Mutating a minibinder against a bacterial DUF985 protein

The target is a bacterial DUF985 domain-containing protein: MSAPEPALPDDARRIVDTLGMQPHPEGGWYVETLRDPDPAGGRDRSTAIYYLLATGEHSHWHRVDAVEIWHWHAGSPLDLGVSVDGQSATTLLLGPDLANGQLPQGIVPEGAWQSARSTGQWTLVGCTVAPGFHFEGFELAPPDWSPGQG

The starting binder has 72 residues: MYYSLKELLKMVKKYGKYFLKSLEEGLKAASKPSSKDSKKEVKKLFRTASFYFRIFMIFLKWFLEQLRRELQ

The site combines the target's Gln22 to Tyr30 stretch, His60, and a segment running from Phe133 to Asp144. Much of it is nonpolar, notably Pro25, Phe135, Leu140 and Pro143, and the binder meets it with two helices and an N-terminal loop. All structures and binding effects here are computed, and would need checking by experiment. Mutations are always in the binder, and the reference is the best design so far.

With glutamate in place of both Tyr15 and Phe51, predicted binding falls far below the reference, which is the starting design. Phe51 rests against the target's His60, Leu140 and Pro143, while Tyr15 only grazes the site. The variant has no reliable pose, plausibly because burying charge in this largely nonpolar patch is costly.

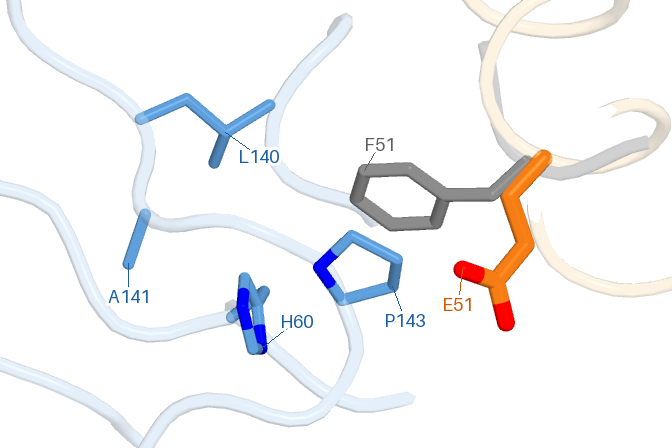
Glutamate (orange) in place of Phe51 (gray), overlaid on the reference pose, with target His60, Leu140 and Pro143 in blue. Only one of the repeated predictions is pictured each time, with dashes for its possible hydrogen bonds; the description keeps to bonds found in a majority of the models.

The complex with isoleucine in place of Tyr3, phenylalanine for Met11, alanine for Lys14 and leucine for Ile55 is predicted to bind far less tightly. Tyr3 hydrogen-bonds to the target's Arg35 and joins Met11 against target Phe135. An isoleucine side chain cannot make that bond, though any of these mutations could be responsible.

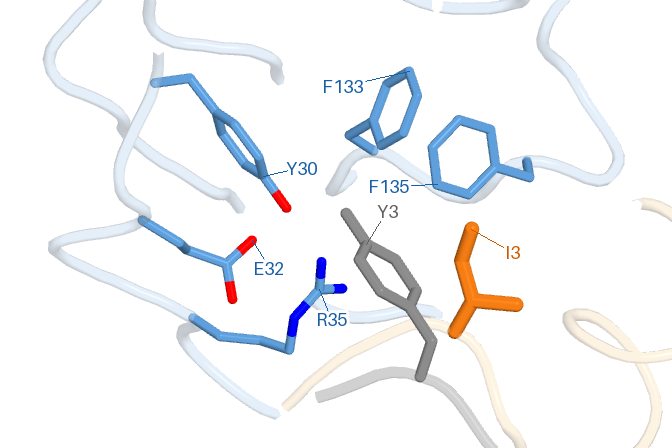
Isoleucine in place of Tyr3, overlaid on the reference pose near target Arg35, Phe133 and Phe135.

With tryptophan in place of Tyr2 and methionine in place of Ile58, modelled binding is badly impaired. Tyr2 lies against the target's Glu32, and Ile58 against its Pro25. A larger ring and a longer, more flexible chain may fit these spots poorly.

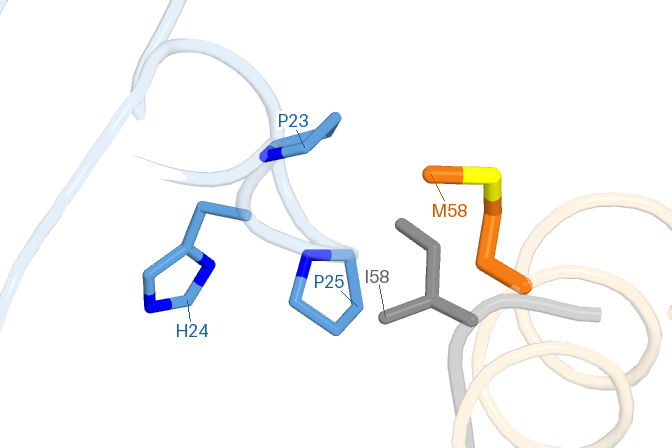
Methionine in place of Ile58, beside target Pro23, His24 and Pro25.

The variant with glutamine in place of Arg47, arginine for Tyr3, tyrosine for Phe51 and tryptophan for Phe59 is predicted to perform far worse than the reference. Neutral glutamine cannot keep Arg47's salt bridge to the target's Asp144, but the aromatic contacts change too, so the cause stays open.

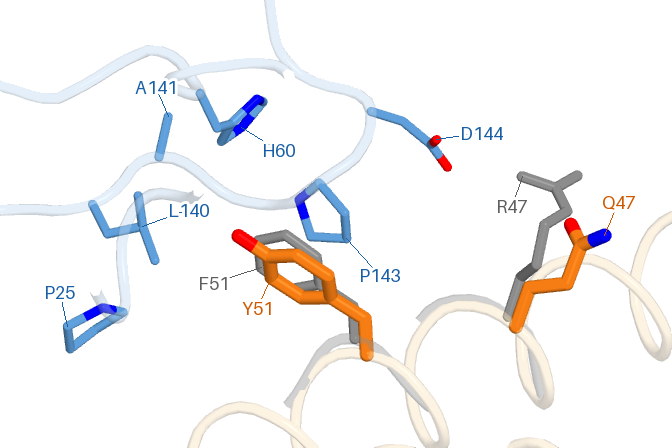
Tyrosine for Phe51 and glutamine for Arg47, overlaid on the reference pose near target His60, Pro143 and Asp144.

Lysine in place of Glu7, with methionine for Tyr15 and tryptophan for Phe51, is computed to lower affinity sharply. Glu7 hydrogen-bonds to the backbone of the target's Phe135, and lysine cannot stand in as an acceptor. No dependable pose emerges to show how the larger ring at 51 sits.

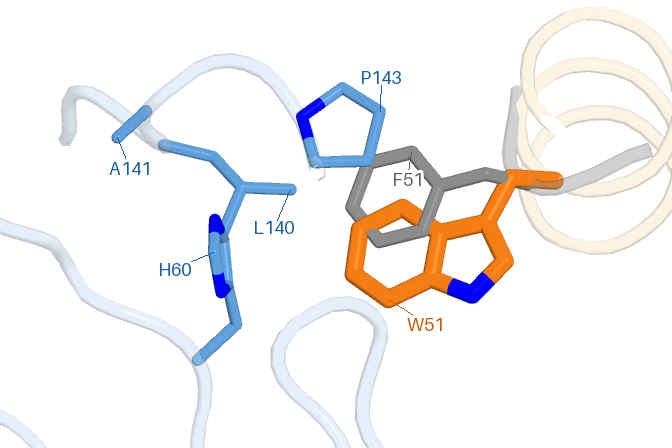
Tryptophan in place of Phe51, overlaid on the reference pose near target His60, Leu140 and Pro143.

With valine in place of Thr48, leucine for Ile55 and histidine for Phe59, predicted binding greatly underperforms the reference. Thr48 touches the target's Pro143, Ile55 its Pro25 and Leu140, and Phe59 its Pro25 and Phe135. Histidine may be too polar here, and leucine branches differently from isoleucine.

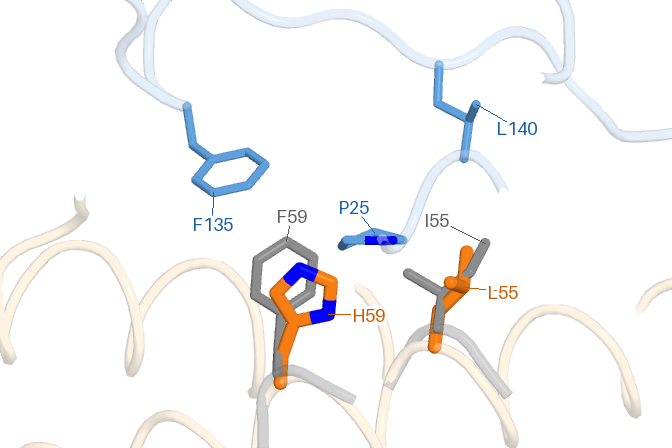
Leucine for Ile55 and histidine for Phe59, overlaid on the reference pose near target Pro25, Phe135 and Leu140.

The complex with arginine in place of Tyr15 and leucine in place of Phe51 is expected to bind much less tightly. Leucine is nonpolar but lacks the flat face Phe51 offers the target's His60 and Pro143, while arginine could bring charge close to target Leu140.

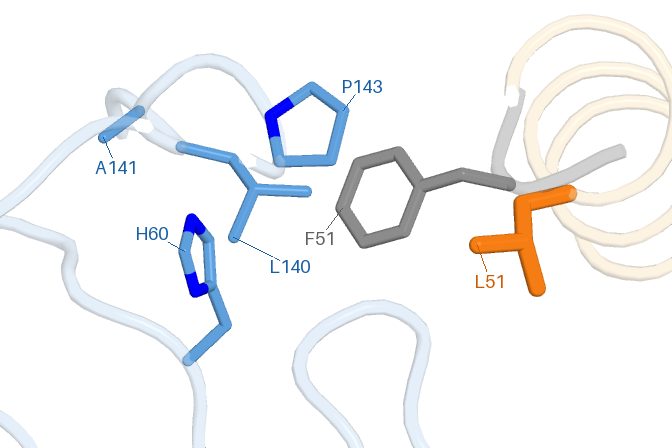
Leucine in place of Phe51, overlaid on the reference pose near target His60, Leu140 and Pro143.

With glycine in place of Met11 and tyrosine in place of Phe59, the complex shows severely impaired binding in the prediction. Both original residues contact the target's Phe135. Glycine removes a side chain and tends to loosen helices, while tyrosine adds a hydroxyl that may lack a partner.

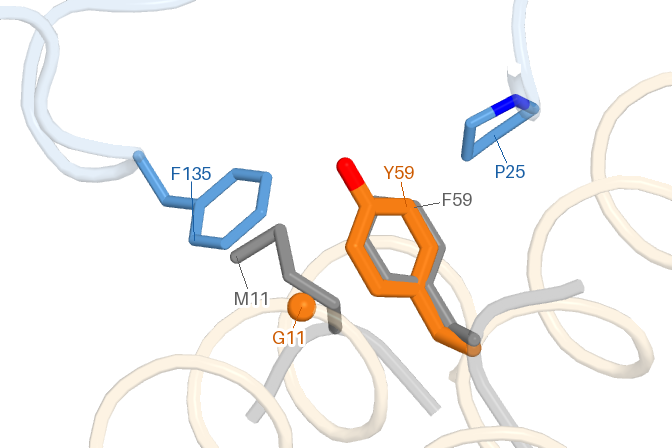
Tyrosine for Phe59 and glycine for Met11, with target Pro25 and Phe135.

The variant with histidine in place of Tyr2, leucine for Phe51, glutamine for Arg54 and isoleucine for Met57 is modelled as performing far worse. It loses the ring at 51 and risks Arg54's hydrogen bond to the backbone of target Pro25. Met57 has no consistent target contact to lose.

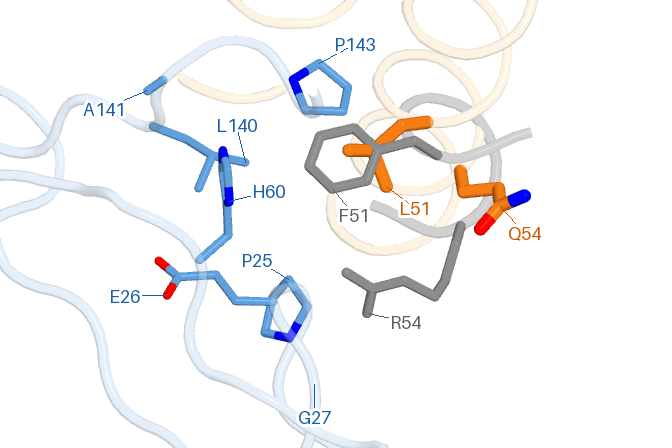
Leucine for Phe51 and glutamine for Arg54, with target Pro25, His60, Leu140 and Pro143.

Glutamate in place of Ile58, together with lysine in place of Glu65, is predicted to be strongly affinity-lowering. Glu65 makes no lasting contact with the target, so the likelier culprit is the charge replacing Ile58's nonpolar contact with target Pro25.

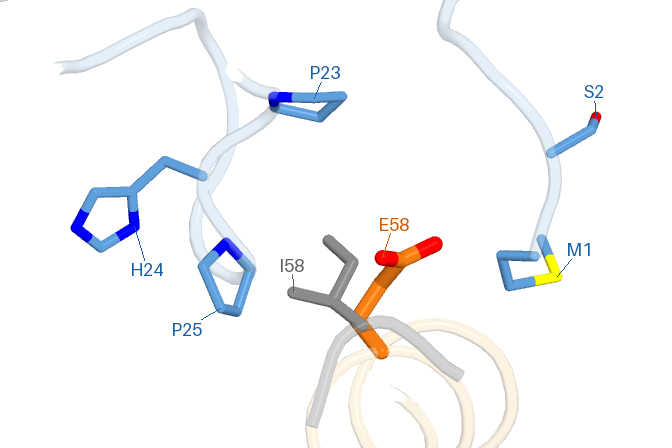
Glutamate in place of Ile58, near target Pro23, His24 and Pro25.

With arginine in place of Glu7 and leucine in place of Ile58, computed binding trails the reference by a wide margin. Arginine probably disrupts Glu7's bond to the target's Phe135 backbone, and even leucine could alter the fit against target Pro25.

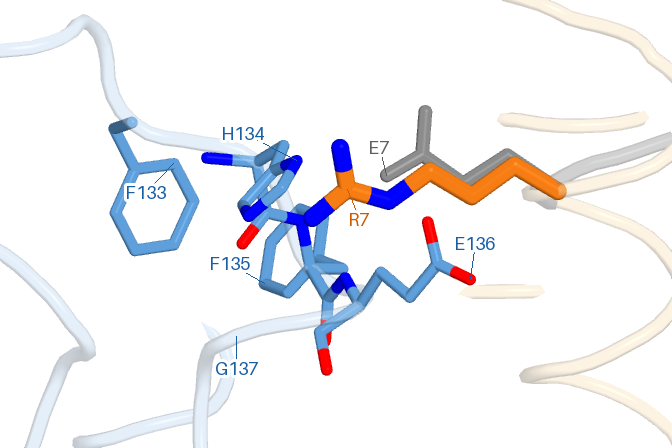
Arginine in place of Glu7, overlaid on the reference pose near target His134, Phe135 and Glu136.

The complex with tyrosine in place of both Ile58 and Trp62 is predicted to bind far more weakly. Trp62 spans the target's Gln22, Pro25, Tyr30 and Phe135, with Ile58 one helical turn away. Rigid rings with polar tips may not settle onto that surface.

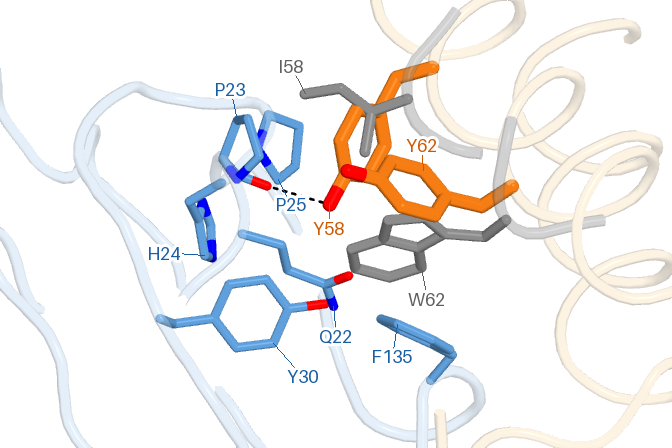
Tyrosine in place of Trp62 and Ile58, with target Gln22, Pro25, Tyr30 and Phe135.

With phenylalanine in place of Tyr2 and glutamate in place of Ile55, predicted binding is greatly impaired. Position 2 loses only a hydroxyl, so the more obvious suspect is a carboxylate between the target's Pro25 and Leu140. The starting design remains the reference, and no variant so far has a trustworthy pose.

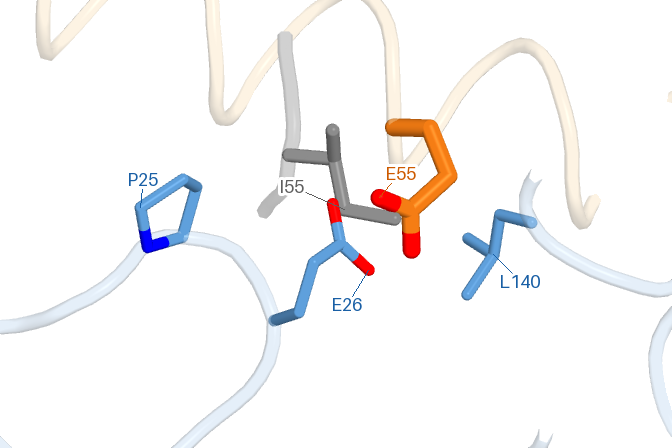
Glutamate in place of Ile55, with target Pro25, Glu26 and Leu140.

The variant with arginine in place of Tyr2, histidine for Glu7, tryptophan for Lys14 and isoleucine for Tyr52 is expected to perform much worse. It gives up the rings touching the target's Glu32 and Pro143, and may lose the bond to its Phe135 backbone. The contacts cannot tell these effects apart.

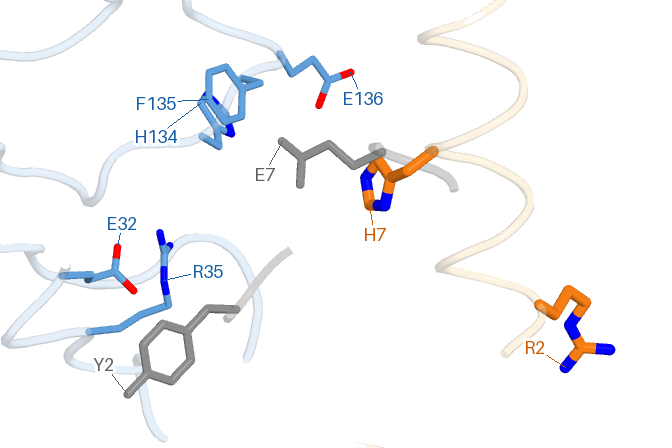
Histidine for Glu7 and arginine for Tyr2, overlaid on the reference pose near target Glu32, Arg35 and Phe135.

Lysine in place of Asp37, with arginine for Lys44, tryptophan for Phe51 and methionine for Trp62, is predicted to enhance affinity, and this variant becomes the reference. Where Lys44 simply touches the target's Asp144, Arg44 forms a salt bridge, which suits its broad, positively charged tip. Trp51 keeps the contacts with target His60, Leu140 and Pro143, so its earlier poor showing probably depends on the accompanying mutations. Met62 retains target Tyr30 and Phe135 but lets go of Gln22, and the binder's Ile58 gains target Pro23. Lys37 makes no steady contact. The salt bridge is an appealing explanation, but no mutation is tested alone.

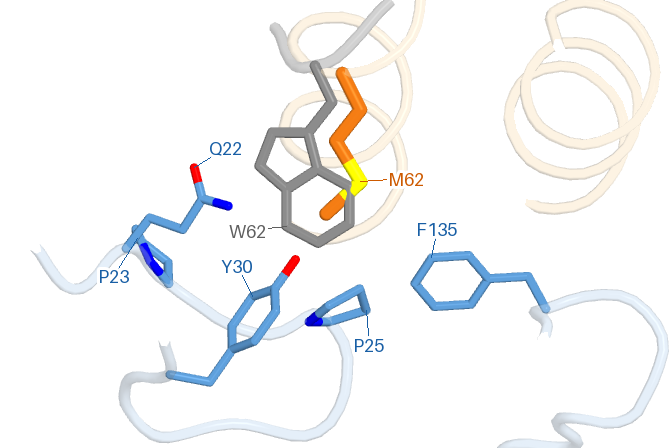
Methionine in place of Trp62, with target Gln22, Pro25, Tyr30 and Phe135.

With asparagine in place of Tyr3, alanine for Leu5 and lysine for Arg69, predicted binding outperforms the reference, and all three carry forward. Asn3 gives up the target's Arg35 and Phe133 but stays against Phe135 and hydrogen-bonds to its backbone, while the binder's Glu7 loses its hold there. Tyr2 gains target Gly42 and Arg43, bonding to the latter's backbone. Positions 5 and 69 have no stable target contact, so a better-seated loop is a reasonable guess at the cause.

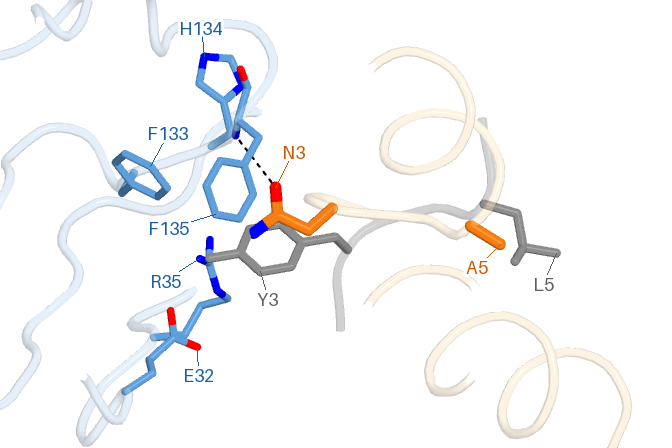
Asparagine for Tyr3 and alanine for Leu5, with target Arg35, Phe133 and Phe135.

The complex with alanine in place of Glu7, phenylalanine for Met11, leucine for Arg44 and histidine for Met62 is predicted to bind far less tightly, so the reference stands. Alanine should relieve the like-charge approach of Glu7 to the target's Glu136. However, leucine cannot form the salt bridge to target Asp144, and the flexible methionines on target Phe135 become rigid rings. The variant cannot be placed with confidence.

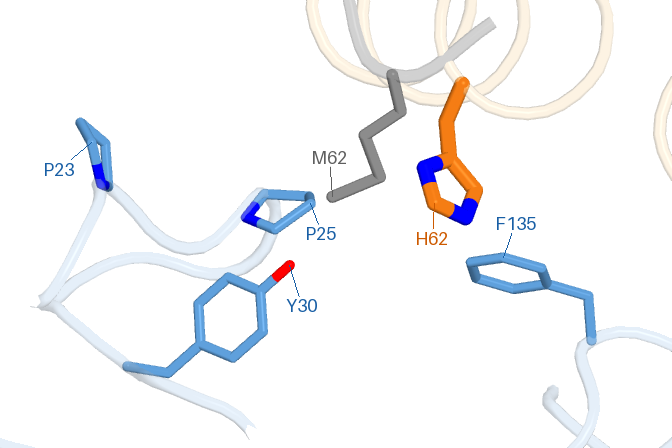
Histidine in place of Met62, with target Pro25, Tyr30 and Phe135.

With serine in place of Thr48 and valine in place of Ile55, the complex shows improved predicted binding, and both mutations are kept. Ser48 only brushes the target's Pro143 and Asp144, where threonine sits against the proline. Val55 keeps isoleucine's contact with target Leu140, and Arg44 now lies against target Asp144 as well as pairing with its charge. Smaller side chains may let the helix settle closer.

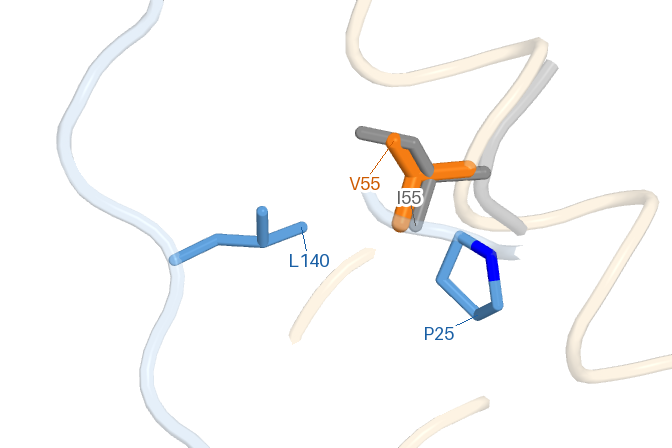
Valine in place of Ile55, with target Pro25 and Leu140.

That variant is the best overall, predicted to be far better than the start, with a confidently modelled interface. It carries Asn3, Ala5, Lys37, Arg44, Ser48, Trp51, Val55, Met62 and Lys69: MYNSAKELLKMVKKYGKYFLKSLEEGLKAASKPSSKKSKKEVKRLFRSASWYFRVFMIFLKMFLEQLRKELQ

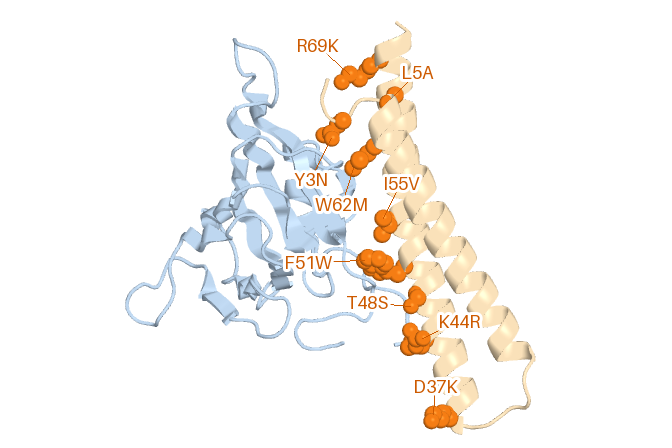
The final complex, with the target pale blue, the binder pale orange and side chains changed from the start as orange spheres.

For this target, the predictions favor a nonpolar face with polar anchors around it. Position 51 suits tryptophan or phenylalanine against the target's His60, Leu140 and Pro143, backed by the binder's Tyr52, a small residue at 48 and a beta-branched one at 55. The binder's Ile58, Phe59 and Met62 cover target Pro25, and the last two join Leu8 and Met11 around target Phe135. At the edges, the predictions favor Tyr2 and Asn3 bonding to the target backbone at Arg43 and Phe135, Arg54 doing so at His24, and Arg44 and Lys10 pairing with target Asp144 and Glu136.

They disfavor variants with glutamate at 51, 55 or 58, leucine at those same positions, tyrosine or histidine at 59 or 62, or any tested replacement of Tyr2, Glu7, Met11, Ile58 or Phe59. Every variant combines mutations, so these are cautions about combinations, with the share of each residue still unresolved.